# Changing a nanobody against UPF0122 protein DER60_00425

The target is UPF0122 protein DER60_00425, from Syntrophomonadaceae.

Target sequence: MLEKMERVIMQKDLYGPLLTEKQAQVLAWYYEQDLSLTEIAEQMEISKQAVYDLLRRSETTLAGYERRLGLVRRFKEIRQELEEVCALLEGSCDHDTHTRAVNTLRTLLESM

Starting nanobody, numbered sequentially rather than by an antibody scheme: QVQLVESGGGLVQAGGSLRLSCAASGFIPNVLFMAWFRRAPGKEREFVAAITVFGGIPFYTDSVKGRFTISRDHAKNTVSLQMNSLRPEDTAVYYCATIQAFTNKTYWGQGTRVTVSA

Predicted complex (target, then binder):
């Protein structure tokens, strides 16, 4: 539900340029603009079933890219590590904490 | 200025092969993919193949898997598409593209025409 919506939107943010214009647009209308299948069908002048089929194909295509490439997962991991560094630096920052923050940043840079 | 220049298009008989090349000049930060798209007459531009800048991982649309191979030369900043076992439905203008992470910005070449005769 919310988790599926978040997953599809994140996948579209990375892989969207690889989709057809119609695929990208139907996903944006449905997941980002909260249009109903009926409203999308009216906009595209096609049947409601055709909209549903296009959405399903588009989601399957995005999931396939993520399964093979894992870029959404990789960026989530990088974001989590950066958030940890920020938390370390916002707290009491003694020498050991500073060293851990710098080392974490170095490791992230090397993995990129 | 960022420029992408495609070459290698032409007329070929079905079952034949062509190799497309794309040279990129200029600086684009945070490039995620280098890719090939195509536009057949009267149709939308569609994804064909891409290769990740990090790791060099290729991926393809289903209709070209096993027939097309994308590759990248880091030193020359070029991307190539080897197209084998060509079919008439592969007839299109082929576009080179770079896709920038986090911005949805795509930089396009002018395209090279591929015609596959029956």
């Amino acid at each position: 539900m919310l988790e599926k919506m978040e997953r599809v939107i994140m996948q579209k943010d990375l892989y969207g340029p690889l989709l057809t214009e119609k695929q990208a647009q139907v996903l944006a209308w449905y997941y980002e603009q909260d249009l109903s299948l009926t409203e999308i069908a009216e906009q595209m002048e096609i049947s409601k079933q055709a909209v549903y089929d296009l959405l399903r194909r588009s989601e399957t295509t995005l999931a396939g890219y993520e399964r093979r490439l894992g870029l959404v997962r990789r960026f989530k991991e990088i974001r989590q590590e950066l958030e940890e560094v920020c938390a370390l630096l916002e707290g009491s920052c003694d020498h050991d904490t500073h060293t851990r923050a710098v080392n974490t940043l170095r490791t992230l840079l090397e993995s990129m | 200025q960022v420029q992408l220049v495609e070459s290698g298009g032409g007329l070929v008989q079905a079952g034949g092969s062509l190799r497309l090349s794309c040279a990129a000049s200029g600086f684009i930060p945070n490039v995620l993919f280098m890719a090939w798209f195509r536009r057949a007459p009267g149709k939308e531009r569609e994804f064909v193949a891409a290769i990740t800048v990090f790791g060099g991982i290729p991926f393809y649309t289903d209709s070209v898997k096993g027939r097309f191979t994308i590759s990248r030369d880091h030193a020359k900043n070029t991307v190539s598409l080897q197209m084998n076992s060509l079919r008439p439905e592969d007839t299109a203008v082929y576009y080179c593209a770079t896709i920038q992470a986090f911005t949805n910005k795509t930089y396009w070449g002018q395209g090279t025409r591929v015609t596959v005769s029956a």

All structures and binding changes here are computed predictions, not laboratory measurements.

## Step 1: I99P/F102S

What happens when the binder's CDR3 takes proline at 99 and serine at 102?

Prediction: I99P/F102S weakens predicted binding. Ile99 originally rests on target Pro17, and Phe102 on target Phe75; the variant cannot be placed reliably. Proline restricts the backbone and serine removes a hydrophobic ring, but their effects are not separated. The start remains the working design.

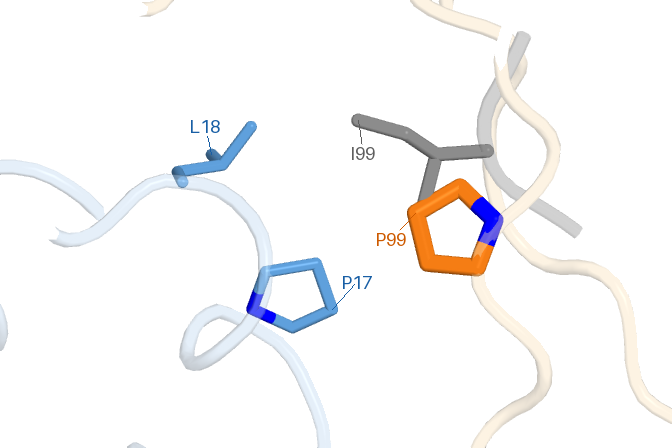
I99P near target Pro17 and Leu18, with the old side chain gray, the new one orange and target residues blue. Only one of the repeated predictions is pictured each time, with dashes for its possible hydrogen bonds; some don't hold up in repeat predictions, and the text doesn't count them.

## Step 2: F54W/F59W

How do tryptophans compare with two CDR2 phenylalanines?

Prediction: The predicted effect of F54W/F59W is negative. Phe54 touches target Met112, while Phe59 lies against target Leu18, Tyr65, Arg68 and Leu69. No dependable arrangement emerges with the larger rings, so perhaps at least one is too bulky.

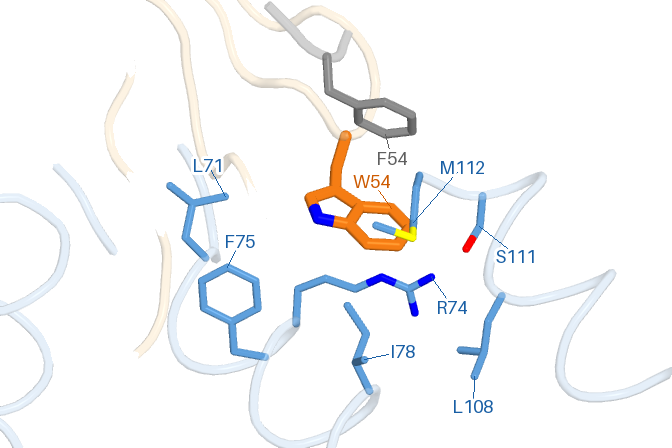
F54W with nearby target residues, including Leu71, Arg74, Phe75 and Met112.

## Step 3: F33M/F102V

What if aliphatic side chains replace a ring in CDR1 and another in CDR3?

Prediction: With F33M/F102V, predicted binding is weaker. Phe33 covers a hydrophobic patch of target Tyr15, Leu18, Leu69 and Leu71, and Phe102 meets target Phe75. The new contacts are uncertain. Flexible methionine may cover that patch less well, though valine could also contribute.

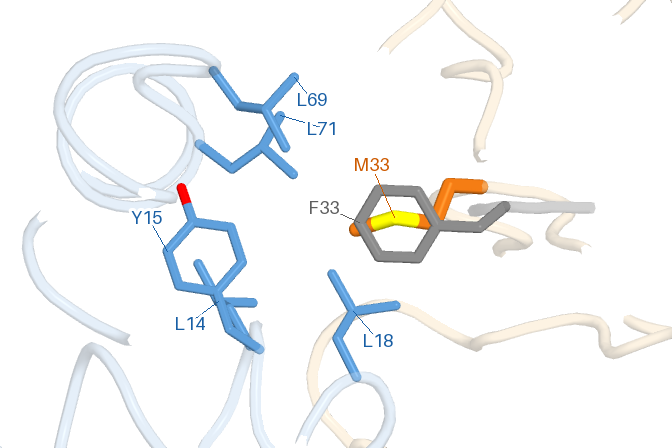
F33M among target Leu14, Tyr15, Leu18, Leu69 and Leu71.

## Step 4: T52V/I57D

What follows when CDR2 loses a hydroxyl at 52 and gains a charge at 57?

Prediction: T52V/I57D strengthens predicted binding and becomes the working design. Thr52 only grazes target Leu69, whereas Val52 settles against it. Ile57 also touches that leucine, but Asp57 has no lasting partner. Valine, shaped like threonine but nonpolar, plausibly suits the leucine better, although neither change is tested alone.

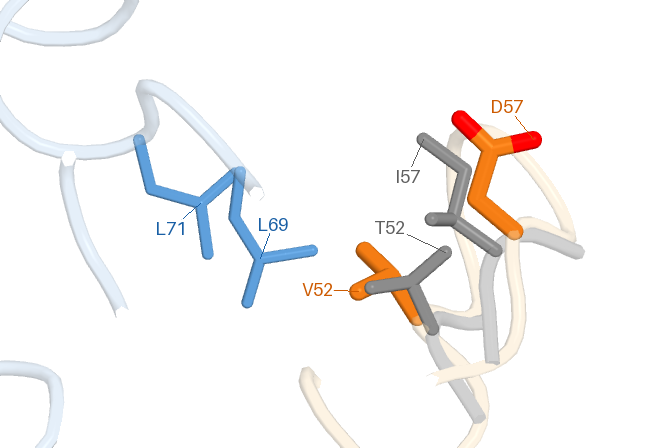
T52V/I57D beside target Leu69 and Leu71.

## Step 5: T106W

How does a large aromatic side chain fare at CDR3 position 106?

Prediction: T106W has a strongly negative predicted effect. Thr106 just brushes target Pro17, and with tryptophan the binder finds no convincing placement. A light contact need not mean spare room, and the indole may crowd this spot.

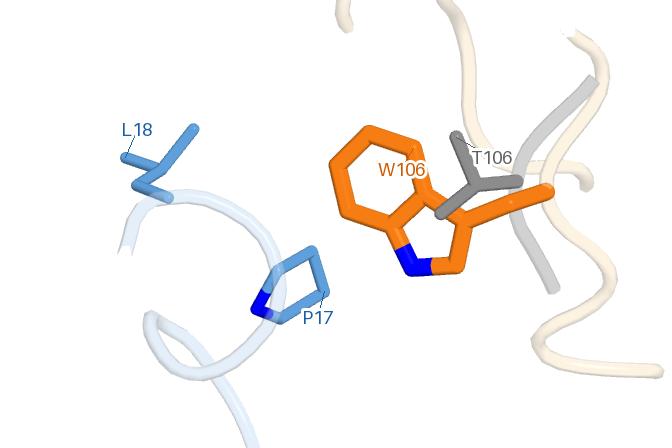
T106W, overlaid on the earlier design's pose, near target Pro17 and Leu18.

## Step 6: I99L/N104D

What do leucine at 99 and aspartate at 104 do in CDR3?

Prediction: Predicted binding is much weaker with I99L/N104D. Ile99 sits on target Pro17, and Asn104 hydrogen-bonds to the backbone of target Asp13; the variant's contacts are unresolved. Both changes preserve size, but leucine branches differently, and aspartate trades a hydrogen-bond donor for negative charge near an acidic residue. Either could matter.

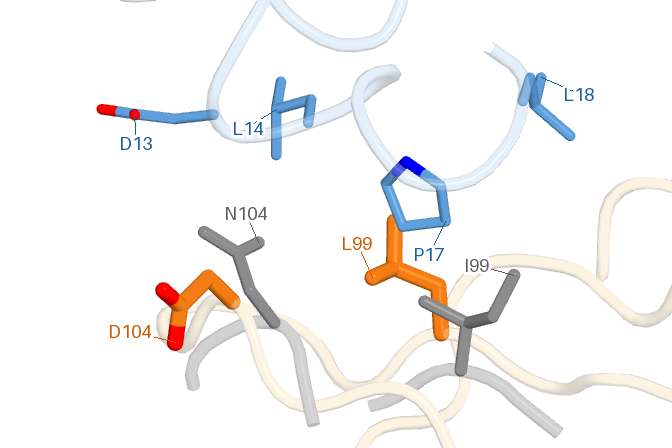
I99L/N104D with target Asp13, Leu14, Pro17 and Leu18.

## Step 7: F33R/F59H

What if arginine and histidine replace phenylalanines in CDR1 and CDR2?

Prediction: F33R/F59H greatly weakens predicted binding. Between them, the old rings contact target Tyr15, Leu18, Tyr65, Arg68, Leu69 and Leu71. No trustworthy complex emerges afterward, possibly because burying charged or polar groups on this mostly hydrophobic surface is costly.

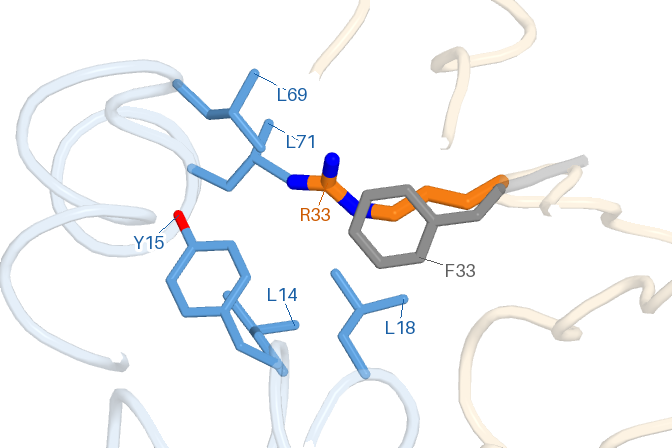
F33R, superimposed on the earlier design's pose, with target Leu14, Tyr15, Leu18, Leu69 and Leu71.

## Step 8: L32F/F54E

What comes of adding a ring to CDR1 while exchanging one for glutamate in CDR2?

Prediction: For L32F/F54E, the predicted effect is negative. Phe32 keeps leucine's contact with target Leu71 and adds Arg74, while Glu54 loses phenylalanine's light touch on that arginine.

The binder also shifts. Its Phe102 reaches target Ile78 and Met112, and its Thr106 meets target Pro17, but its Phe33 leaves target Tyr15. Binder Glu44 loses both a backbone hydrogen bond and a like-charge encounter with target Glu21. New contacts evidently do not guarantee a better fit.

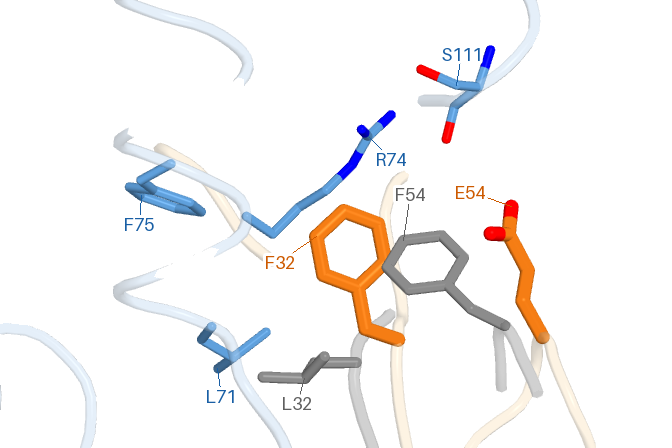
L32F/F54E, with the old binder laid onto the new pose, near target Leu71, Arg74, Phe75 and Ser111.

## Step 9: N104R

How does a positive charge fare at CDR3 position 104?

Prediction: N104R makes predicted binding far weaker. Asn104 hydrogen-bonds to target Asp13, and the arginine variant has no reliable placement. Opposite charges might seem attractive, but the original bond is to the backbone and probably depends on asparagine's short reach.

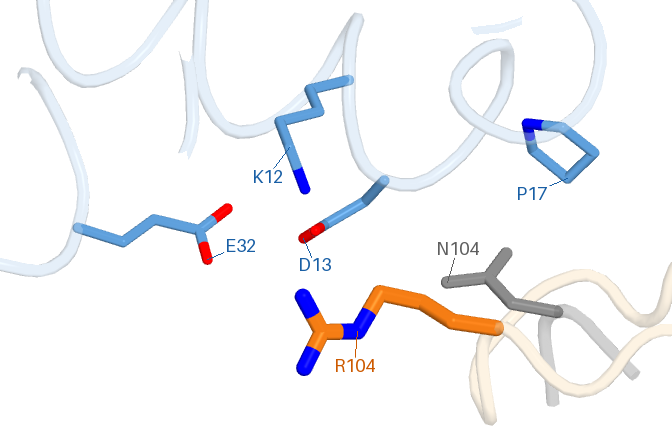
N104R near target Lys12, Asp13, Pro17 and Glu32.

## Step 10: I99Y/N104Y

What happens with tyrosines at CDR3 positions 99 and 104?

Prediction: The predicted effect of I99Y/N104Y is strongly negative. The old side chains engage target Pro17 and the Asp13 backbone; where the new ones sit is uncertain. Two large rings may not fit where compact residues do.

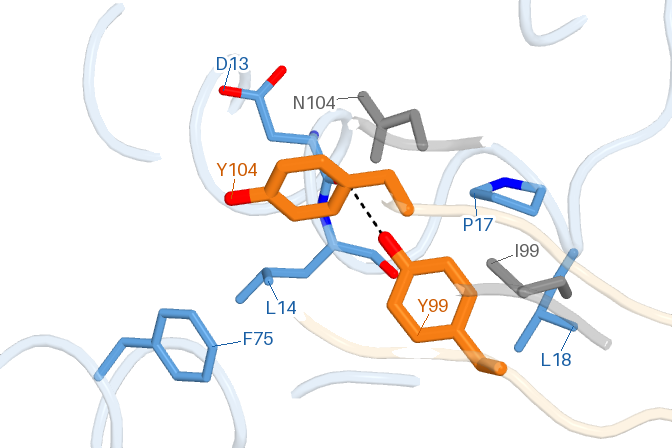
I99Y/N104Y with target Asp13, Leu14, Pro17, Leu18 and Phe75.

## Step 11: P58F

What if phenylalanine replaces the proline in CDR2?

Prediction: Predicted binding is stronger with P58F, which joins the working design. Pro58 skims target Arg68, yet Phe58 makes no persistent contact. Meanwhile, binder Val52 gains target Leu71 as binder Leu32 loses it. The loop may adjust, but the contacts do not clearly explain the gain.

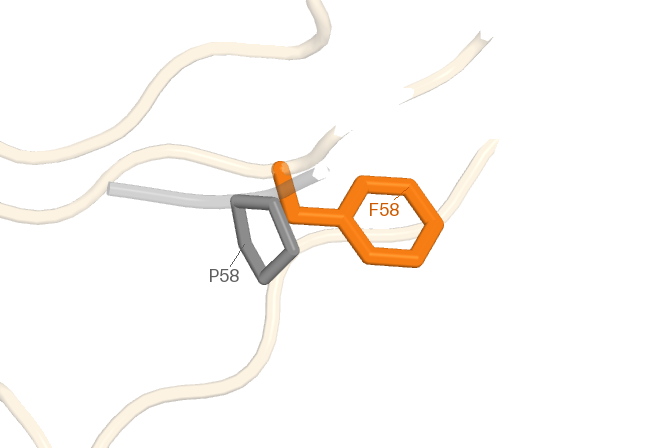
P58F, with no target residue close enough to be drawn.

## Step 12: G55N/F59I

How does CDR2 respond to asparagine at 55 and isoleucine at 59?

Prediction: G55N/F59I has a positive predicted effect and is carried forward. Gly55 lightly touches target Met112, while Asn55 has no regular partner. Ile59 retains phenylalanine's contacts with target Tyr65, Arg68 and Leu69. Binder Leu32, Phe33 and Phe47 gain target Leu71, Leu69 and Tyr65, respectively. The smaller isoleucine may let neighbors settle closer, though asparagine could share the credit.

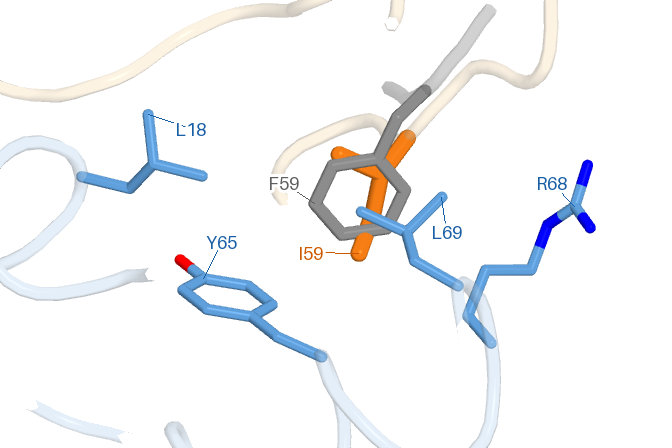
F59I among target Leu18, Tyr65, Arg68 and Leu69.

## Step 13: F58P

What happens if proline now returns to position 58?

Prediction: F58P leaves predicted binding about the same, so the working design keeps Phe58. Its backbone now hydrogen-bonds to target Arg68, whereas Pro58 only grazes target Arg68 and Leu69. Phenylalanine's earlier advantage seems to depend on the surrounding sequence.

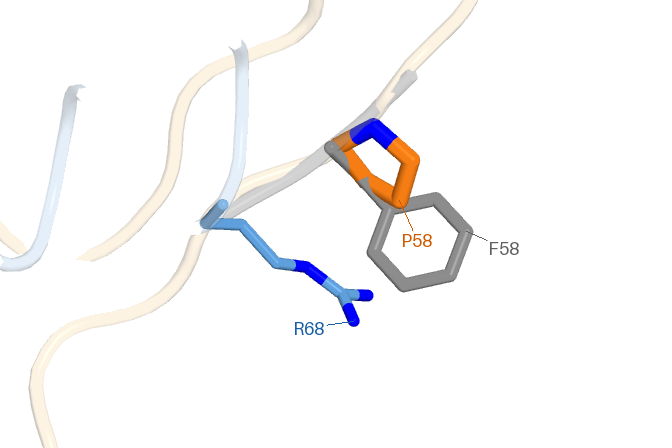
F58P beside target Arg68.

## Step 14: F54Y/I99Q

What do polar groups do at CDR2 position 54 and CDR3 position 99?

Prediction: With F54Y/I99Q, predicted binding is much weaker. Phe54 contacts target Leu71, Arg74 and Phe75; Tyr54 keeps only Arg74. Gln99 retains target Pro17 and adds hydrogen bonds to the backbone of target Asp13 and Leu14. Binder Phe33 and Phe37 also gain Pro17, but Phe33 loses target Tyr15, Leu69 and Leu71. The lost hydrophobic packing plausibly outweighs the new bonds.

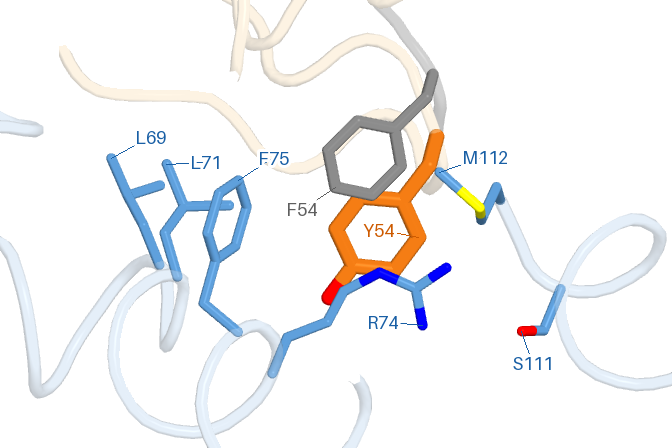
F54Y with target residues including Leu71, Arg74 and Phe75.

## Step 15: F102Y

What difference does a hydroxyl make on the CDR3 ring at 102?

Prediction: The predicted effect of F102Y is roughly neutral, and it is not adopted. Phe102 lies against target Leu14 and Phe75, while Tyr102 holds no stable contact. Binder Phe33 also loses target Leu69. These particular contacts appear dispensable.

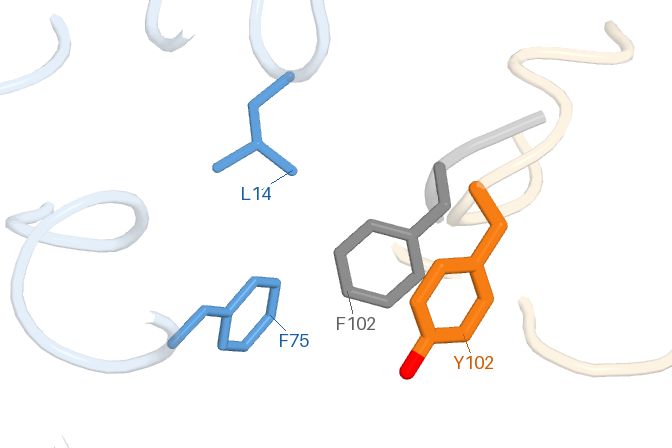
F102Y near target Leu14 and Phe75.

## Step 16: F54I

How does a branched aliphatic side chain compare with the CDR2 ring at 54?

Prediction: F54I leaves predicted binding essentially unchanged, so Phe54 stays. Of target Leu71, Arg74 and Phe75, isoleucine reaches only Phe75, and binder Phe33 again loses target Leu69. A nonpolar side chain may be enough here, even without a ring.

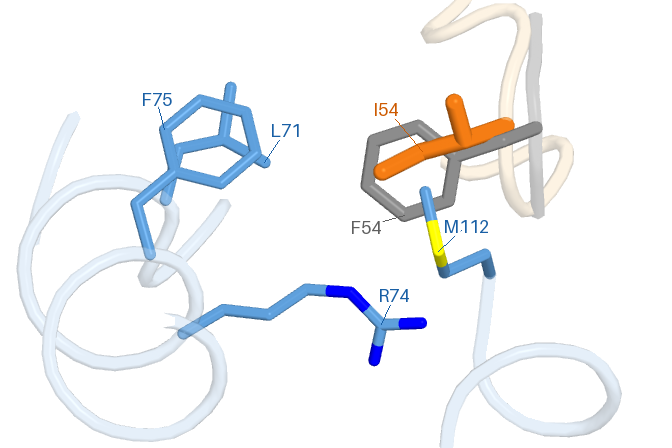
F54I with target Leu71, Arg74, Phe75 and Met112.

## Step 17: I59R

What if arginine occupies CDR2 position 59?

Prediction: Predicted binding is far weaker for I59R. Ile59 nestles against target Tyr65, Arg68 and Leu69, and the variant cannot be positioned with confidence. Arginine would probably bring charge into a nonpolar contact, next to the target's own positive Arg68.

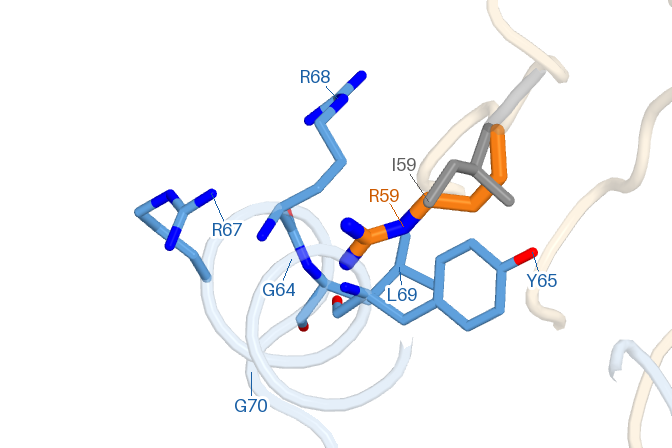
I59R, overlaid on the earlier design's pose, near target residues including Tyr65, Arg67, Arg68 and Leu69.

## Step 18: I59L/F102M

How do leucine at CDR2 position 59 and methionine at CDR3 position 102 fare?

Prediction: I59L/F102M makes little difference to predicted binding, and the working design stands. Leu59 preserves the contacts with target Tyr65, Arg68 and Leu69. Met102 gives up phenylalanine's hold on target Leu14 and Phe75, while binder Leu32 picks up Leu14. Both positions seem to accept another hydrophobic side chain.

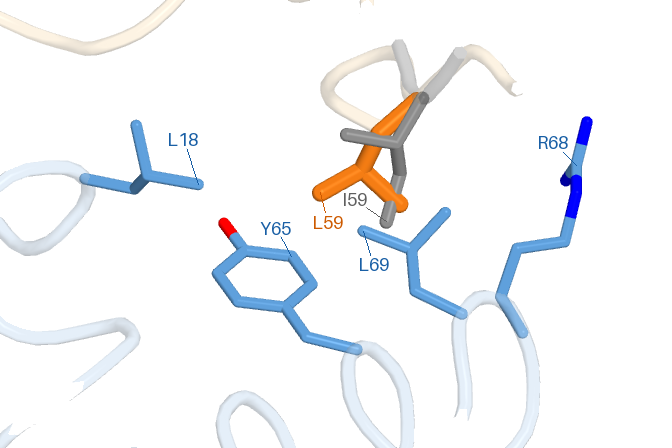
I59L among target Leu18, Tyr65, Arg68 and Leu69.

## The resulting design: T52V/G55N/I57D/P58F/F59I

The best design overall combines steps 4, 11 and 12, whose changes all lie in CDR2. Its predicted binding is much stronger than the start's, and its interface is modelled with moderate confidence.

Final sequence: QVQLVESGGGLVQAGGSLRLSCAASGFIPNVLFMAWFRRAPGKEREFVAAIVVFNGDFIYTDSVKGRFTISRDHAKNTVSLQMNSLRPEDTAVYYCATIQAFTNKTYWGQGTRVTVSA

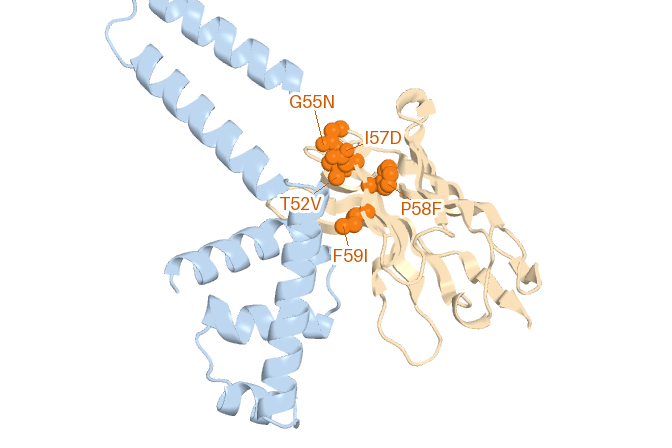
The whole final complex, with the target pale blue, the binder pale orange and side chains that differ from the start as orange spheres.

## What this target wants from a binder

The predictions favor hydrophobic cover over target Tyr15, Leu18, Tyr65, Leu69 and Leu71. Binder Phe33 spans much of this surface, supported by Leu32, Val52 and framework Phe37 and Phe47. Binder position 59 suits isoleucine or leucine, and position 54 accepts phenylalanine or isoleucine.

In CDR3, they favor keeping Ile99 against target Pro17, Asn104 at the backbone of target Asp13, and the small Thr106. Position 102 is more forgiving, accepting tyrosine or methionine. In CDR2, the value of Phe58 depends on context, and the contributions of Asn55 and Asp57 are never isolated.

The predictions argue against arginine at binder positions 59 and 104, tryptophan at 106 and, on the evidence of paired changes only, replacing Phe33 or Ile99. Extra hydrogen bonds appear a poor trade when they come with a loss of the central hydrophobic packing.